# Fitting a helical minibinder to a cold-shock protein

The binder covered a patch of exposed aromatic rings on the β-strands of a cold-shock protein from Alphaproteobacteria, bordered by charged loops.

Target sequence: MRQTGTVKFFNNEKGFGFIAPDDGSNDVFVHVSALERSGMSSLVEGARVTFDTEPDKRGKGPKAVDLQPAK

Starting binder, 90 residues: SEEERVEKIIEESVEELKDVAVILGNVALKELRRGEDYKAVIKRMKNRAAAPVAQHLEEKGIDLSDEDQEQVIDETVENLKKVIKEKLAQ

Structure prediction before any mutation:
Amino acid sequence: MRQTGTVKFFNNEKGFGFIAPDDGSNDVFVHVSALERSGMSSLVEGARVTFDTEPDKRGKGPKAVDLQPAK
Amino acid sequence: SEEERVEKIIEESVEELKDVAVILGNVALKELRRGEDYKAVIKRMKNRAAAPVAQHLEEKGIDLSDEDQEQVIDETVENLKKVIKEKLAQ
Repeated sequence: MRQTGTVKFFNNEKGFGFIAPDDGSNDVFVHVSALERSGMSSLVEGARVTFDTEPDKRGKGPKAVDLQPAK
Repeated sequence: SEEERVEKIIEESVEELKDVAVILGNVALKELRRGEDYKAVIKRMKNRAAAPVAQHLEEKGIDLSDEDQEQVIDETVENLKKVIKEKLAQ
């Protein structure tokens, strides 16, 4: 399931942040490991991204994978 | 005892997650300064805390019951509230 959204925040030191999907669904957790697997190193607040979601087993919500910059 | 071991793991995890509490506390302050409601901001921070808490426990190889993990989340949220209070007092 591919979505587009806006980065709410991303903290480089701890390597996590959240993305607000355009459809208004709940914020999506993003960890730096997912960025690294996507060929990215960090995110900037307000940046536009496309991504898929996976269930986060113990995090009680979806997590972002396969991220790419968006226009 | 197993209960004592779990309590120590929770205490240590909450201590190690104080940096997450600071990050989310600063995010919460930004939202509060934009005029958002305190209870709504705290609820949102609690929802956001679940994933980084779970990530931390997974990285440490720690497997807690849902109830014990919720206690880690709840205590991390209490720490982020303290961050908010401290920053507002400055």

The binder's first two helices lay across the target's Phe9, Phe16, Phe18, Phe29 and His31, while a loop and the third helix reached the target's Arg58 and Lys60. Every structure and effect on binding described here was computed, not measured.

## Round 1: Proline in place of Asp66

With proline in place of Asp66, computed binding went down. The aspartate, in helix 3, had only grazed the target's Arg58, and proline made no lasting contact. Losing a negative charge near that arginine may have mattered, but the contacts explained little.

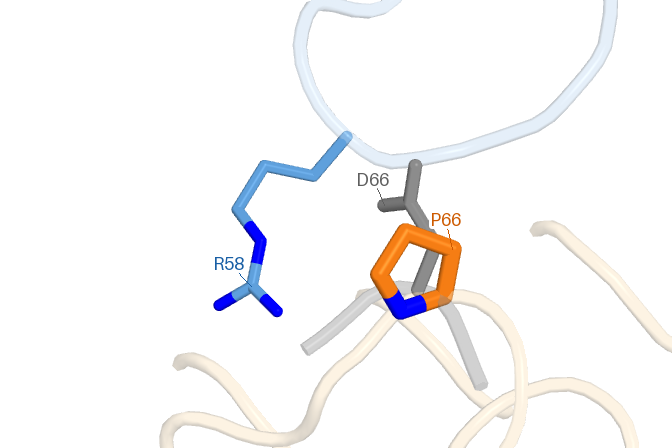
Proline in place of Asp66 near target Arg58, with the old side chain gray, the new one orange and target residues blue. Here and below, any dashes link polar atoms that lie close in one sampled model; the text follows the consensus of the predictions, so the two can differ.

## Round 2: Alanine in place of Leu64

Alanine in place of Leu64 underperformed in silico. This loop position lost its backbone hydrogen bond to the target's Arg58, so the larger leucine may have helped hold the loop in position.

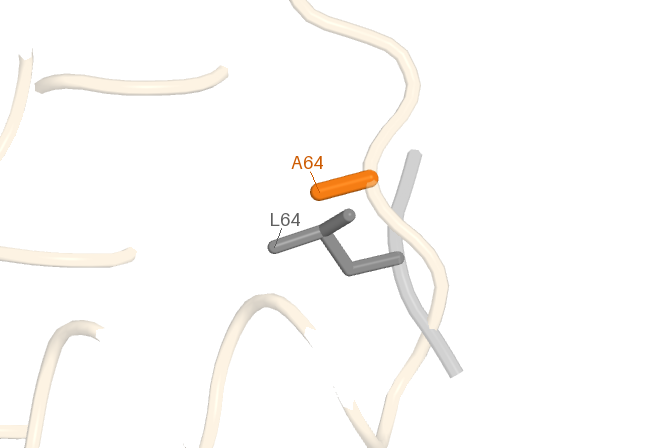
Alanine in place of the binder's Leu64.

## Round 3: Phenylalanine in place of Asp19, glutamine in place of Ile23

These helix 1 substitutions lowered predicted affinity. Phe19 packed against the target's Lys14 and Phe16 but could not keep the salt bridge to Lys14. Gln23 retained target Phe16 while trading Asn11 and Lys14 for Phe9. The binder also shifted, separating its Lys30 from the target's Glu45.

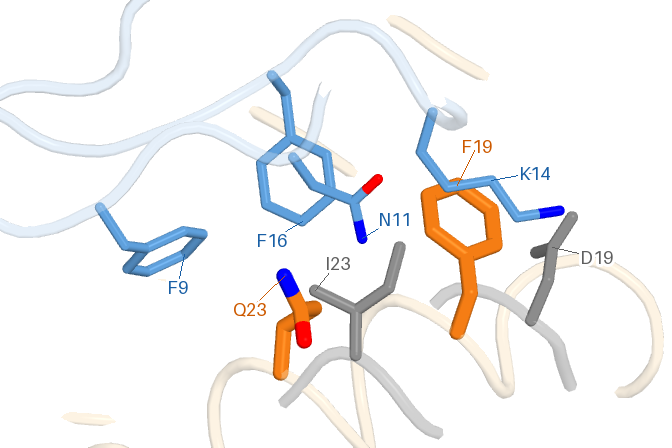
Phenylalanine in place of Asp19 and glutamine in place of Ile23, with target Phe9, Asn11, Lys14 and Phe16.

## Round 4: Tyrosine in place of Arg48

Tyrosine in place of Arg48 outperformed the starting binder in silico and entered the working design. From helix 2, arginine had rested on the target's Phe18 and formed a salt bridge with Asp27. Tyrosine packed against target Lys8, Phe9, Phe18 and Asp27, and hydrogen-bonded to Lys8 and Asp27. A ring tipped with a hydroxyl probably suited this boundary between aromatic and charged surface.

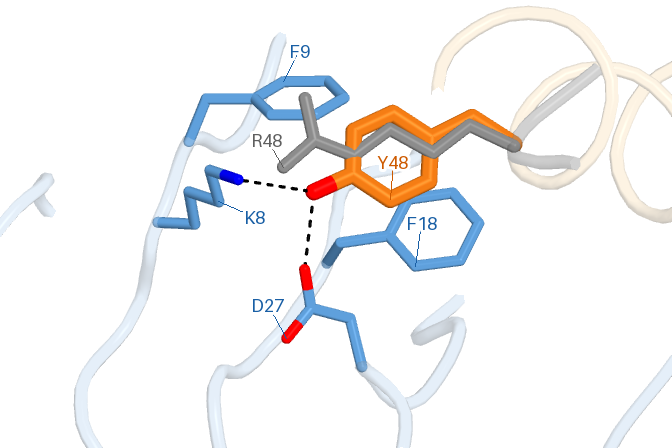
Tyrosine in place of Arg48, with target Lys8, Phe9, Phe18 and Asp27.

## Round 5: Valines in place of Ile23 and Pro52

Computed binding went up with the two valines, and both were kept. Val23 held on to the target's Asn11 and Phe16 but gave up Phe9 and Lys14, while Val52 kept target Phe16 and left Phe29. Nearby, the binder's Ala51 and Gln55 gained contact with target Phe18 and Phe29, respectively. Removing proline may have relaxed helix 2, though neither substitution was tested alone.

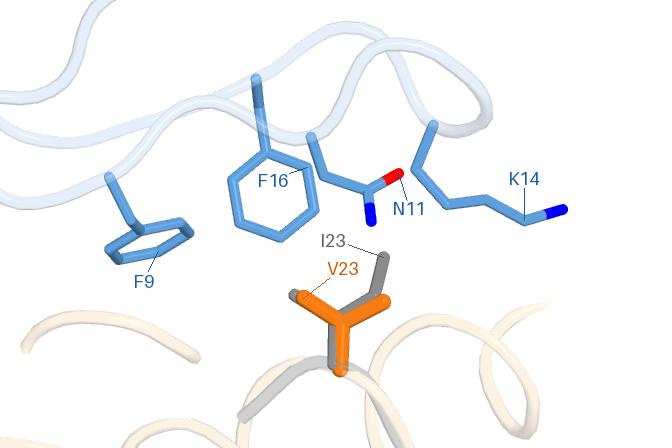
Valine in place of Ile23, with target Phe9, Asn11, Lys14 and Phe16.

## Round 6: Methionine in place of Val20, valine in place of Tyr48

Predicted affinity was far lower for this pair. Met20 added the target's Lys14 to an existing contact with Phe16. Val48, however, reached only target Phe18 and lacked tyrosine's hydrogen bonds, making it the likelier cause.

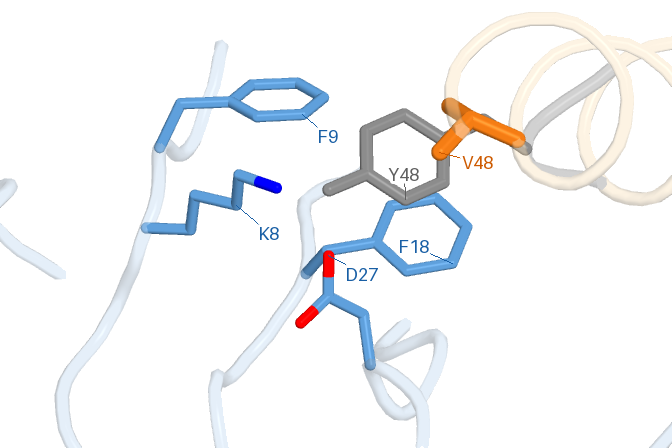
Valine in place of Tyr48, with target Lys8, Phe9, Phe18 and Asp27.

## Round 7: Glutamine in place of Glu7, aspartate in place of Glu58, alanine in place of Lys85

Computed binding hardly moved, so the working design stood. Binder positions 7 and 85 made no stable target contact. In helix 2, Glu58 had sat near the target's similarly charged Asp56, whereas Asp58 formed a salt bridge with target Lys57. Losses elsewhere, including binder Asp19's salt bridge to target Lys14, may have offset this.

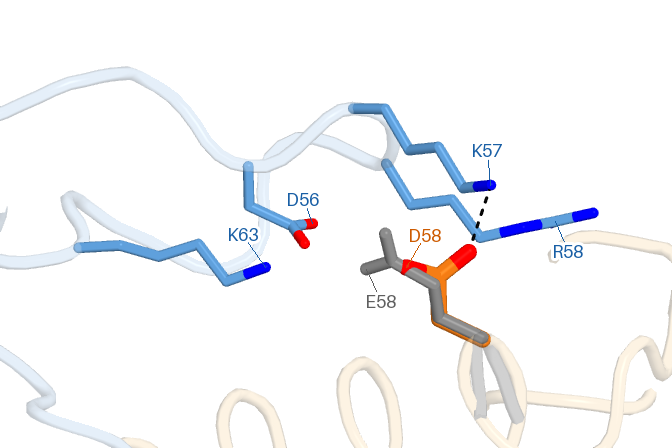
Aspartate in place of Glu58, with target Asp56, Lys57, Arg58 and Lys63.

## Round 8: Alanine in place of Lys39, aspartate in place of Glu58, glutamate in place of Asp66

This trio roughly matched the working design in silico and was set aside. Asp58 paired with the target's Lys57 and Arg58 but remained near its Asp56, and binder Gln69 lost a hydrogen bond to the target's Arg58 backbone. Binder positions 39 and 66 had no lasting partners.

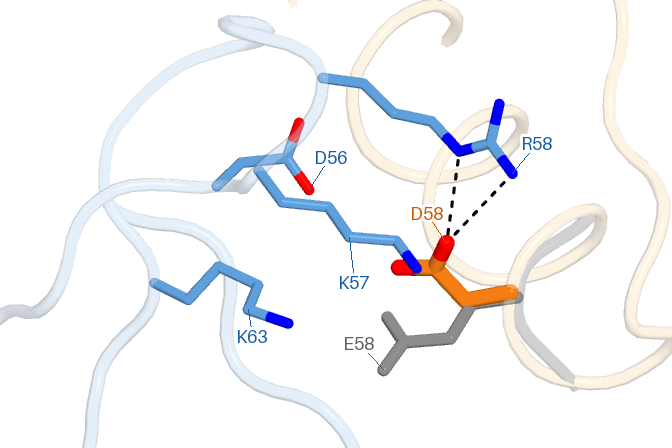
Aspartate in place of Glu58, beside target Asp56, Lys57, Arg58 and Lys63.

## Round 9: Valine in place of Tyr48, lysine in place of Ala54, valine in place of Leu57

Together, these helix 2 substitutions sent computed binding sharply down. The binder docked differently, with Val48 on the target's Phe29, away from tyrosine's former partners. Binder positions 54 and 57 both lost touch with target Arg58.

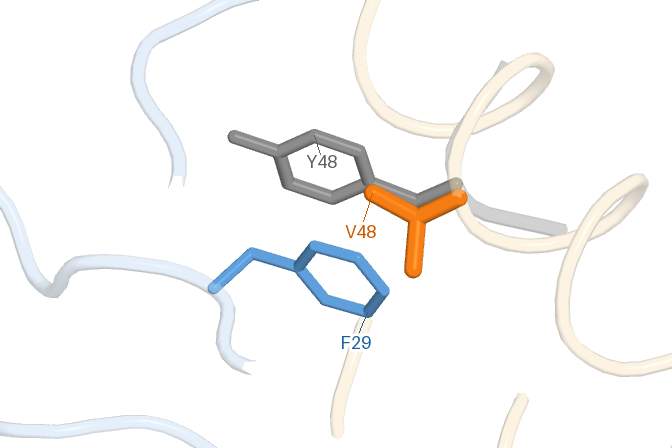
Valine in place of Tyr48 near target Phe29, with the old binder laid onto the new pose.

## Round 10: Isoleucine in place of Val23, lysine in place of Glu70, arginine in place of Gln71

Predicted affinity stayed about level, and none was kept. Ile23 regained the target's Lys14, while the charge reversal at binder position 70 removed a salt bridge to target Lys60. Arg71, like the glutamine before it, found no regular partner.

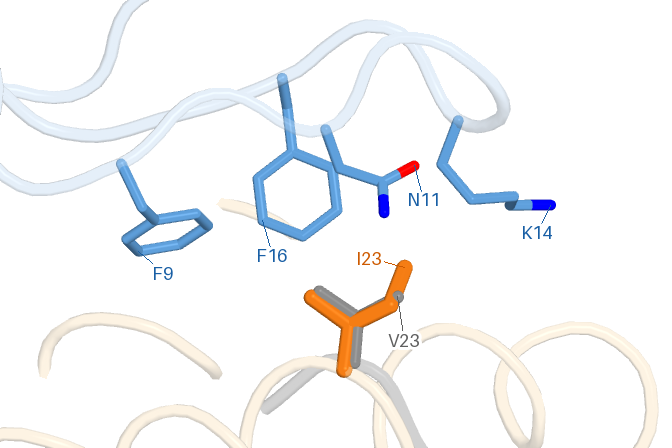
Isoleucine in place of Val23, with target Phe9, Asn11, Lys14 and Phe16.

## Round 11: Leucine in place of Arg44

Leucine in place of Arg44 left computed binding essentially unchanged and was not adopted. It removed a helix 2 positive charge near the target's Lys8 but only brushed that residue and Asp27. Binder Asp19 also lost its salt bridge, perhaps cancelling any relief.

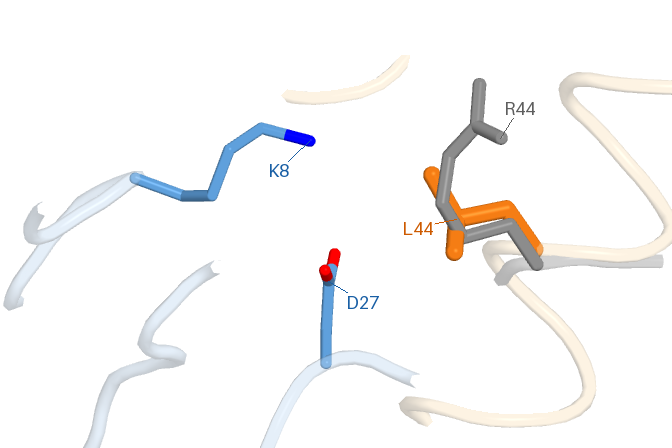
Leucine in place of Arg44, with target Lys8 and Asp27.

## Round 12: Arginine in place of Val23, phenylalanine in place of Gln55, glutamine in place of Glu70

This combination was expected to reduce affinity greatly. Arg23 left the target's Asn11 and Phe16 for Phe9 and a salt bridge with Glu45, and binder Leu24 also slid off Phe16. Phe55 preserved packing against target Phe29 and His31, while Gln70 lost the bridge to target Lys60. A long, charged residue may have unsettled helix 1.

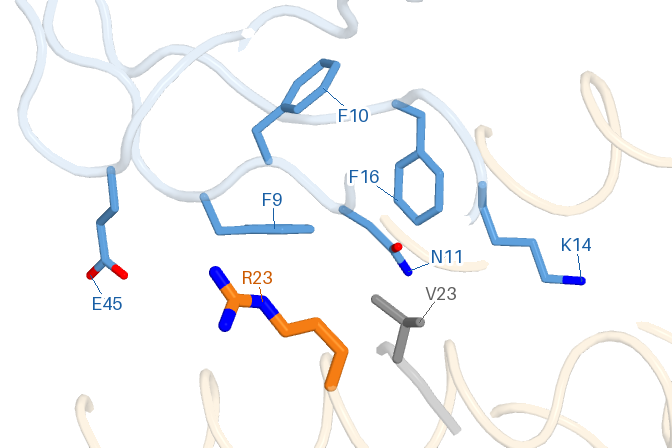
Arginine in place of Val23, with target Phe9, Asn11, Phe16 and Glu45 among its neighbours.

## Round 13: Proline in place of Tyr48, glutamine in place of Ala50

The pair underperformed by a wide margin in silico. Pro48 retained only the target's Phe18, and Gln50 skimmed target Gly59 where alanine had rested against Lys60. Besides forfeiting tyrosine's hydrogen bonds, proline may have strained helix 2.

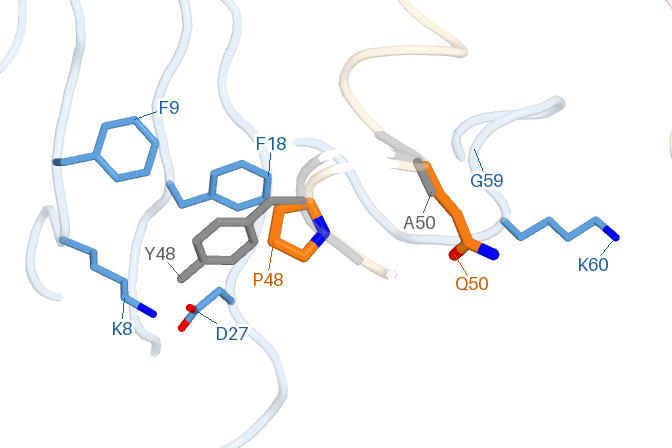
Proline in place of Tyr48 and glutamine in place of Ala50, with target Lys8, Phe9, Phe18, Asp27, Gly59 and Lys60.

## Round 14: Phenylalanine in place of Val52, tyrosine in place of Ala54, leucine in place of Gln55

Computed binding went down steeply. Phe52 added the target's Phe29 to Phe16, Tyr54 switched from target Arg58 to Lys60, and Leu55 kept glutamine's partners. Yet the binder's Glu59 and Gln69 lost hydrogen bonds to target His31 and the Arg58 backbone, respectively. Extra bulk possibly kept helix 2 from seating well.

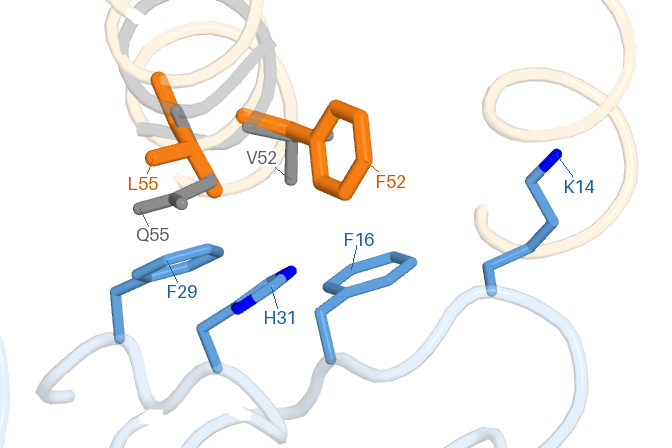
Phenylalanine in place of Val52 and leucine in place of Gln55, with target Lys14, Phe16, Phe29 and His31.

## Round 15: Tryptophan in place of Ile62

Tryptophan in place of Ile62 made little difference to predicted affinity and was dropped. This previously unengaged loop position gained a hydrogen bond to the target's Arg58, but through its backbone, with no packing from the ring.

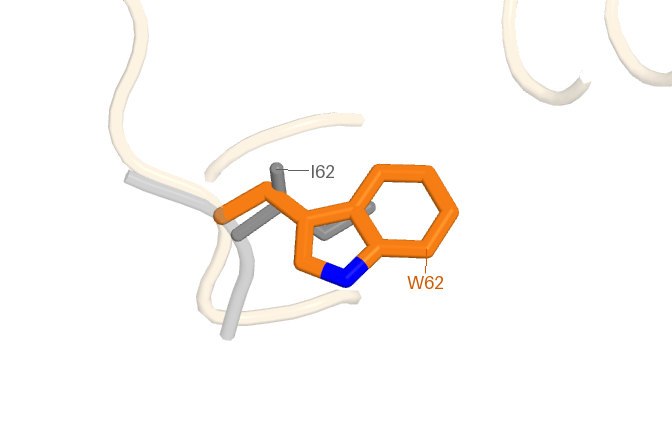
Tryptophan in place of the binder's Ile62.

## Round 16: Aspartate in place of Glu58, glutamate in place of Asp66, valine in place of Gln69

Predicted affinity was higher, and all three joined the working design. Asp58 formed salt bridges with the target's Lys57 and Arg58, while Glu66 stayed unengaged. Val69 gave up glutamine's hydrogen bond and only grazed target Arg58 and Lys60, but the binder's Ala54 and Ile73 settled against Lys60. Round 8 had shared the first two substitutions without benefit, suggesting that valine mattered, perhaps in concert with them.

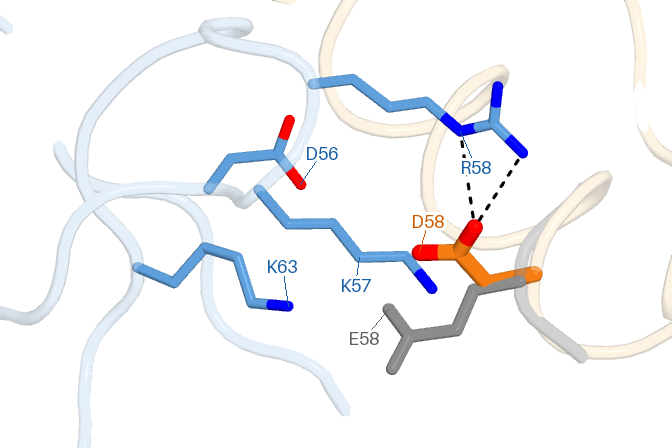
Aspartate in place of Glu58, near target Asp56, Lys57, Arg58 and Lys63.

## Round 17: Glutamate in place of Asp19

With glutamate in place of Asp19, computed binding held about steady, and aspartate stayed. The longer side chain added a salt bridge to its packing against the target's Lys14, while binder Asp58 lost its bridge to target Lys57.

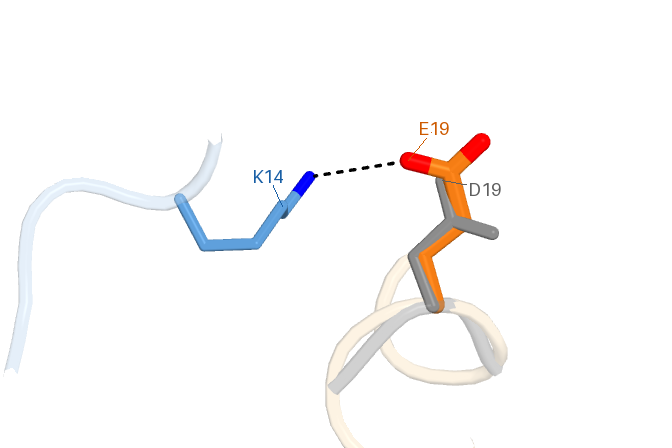
Glutamate in place of Asp19, with target Lys14.

## Round 18: Serine in place of Asp19

Serine in place of Asp19 performed much like the working design in silico and was not retained. It still lay against the target's Lys14 and added a hydrogen bond, suggesting that a negative charge was optional here.

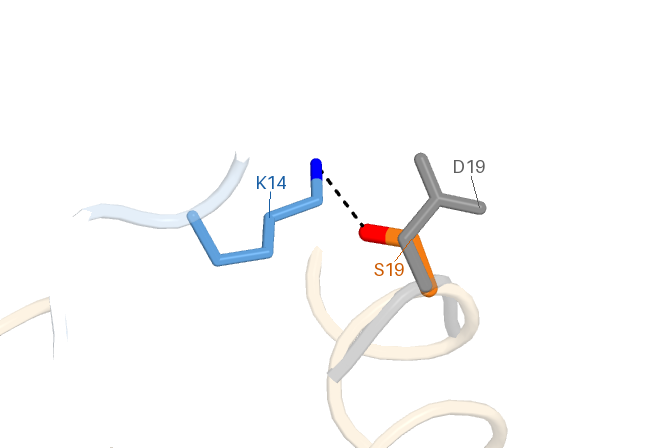
Serine in place of Asp19, with target Lys14.

## The resulting design

The best design came from round 16 and far outperformed the start in silico, with a confidently predicted interface. It carried Val23, Tyr48, Val52, Asp58, Glu66 and Val69.

Final sequence: SEEERVEKIIEESVEELKDVAVVLGNVALKELRRGEDYKAVIKRMKNYAAAVVAQHLDEKGIDLSEEDVEQVIDETVENLKKVIKEKLAQ

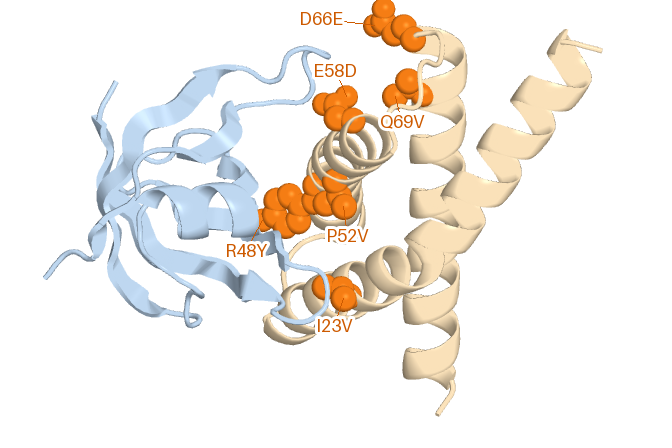
The final complex, with the target pale blue, the binder pale orange and side chains that differ from the start as orange spheres.

## What this target wants from a binder

The predictions favored tyrosine at binder position 48, covering the target's Phe9 and Phe18 while hydrogen-bonding to Lys8 and Asp27. Around it, they favored modest aliphatic side chains at binder positions 20, 23, 24, 27, 51 and 52 over the target's rings, with the binder's Gln55 and Glu59 meeting target His31.

At the rim, the preferred design offered Asp58 and Glu70 to the target's basic loop of Lys57, Arg58 and Lys60, with nonpolar Ala54, Leu57, Val69 and Ile73 alongside. Binder position 19 accepted aspartate, glutamate or serine, and a new salt bridge did not guarantee higher predicted affinity.

The predictions argued against proline at binder position 66 and alanine at 64. The largest computed losses came in designs that removed Tyr48, put arginine at 23 or loaded helix 2 with larger rings, although each involved several substitutions at once.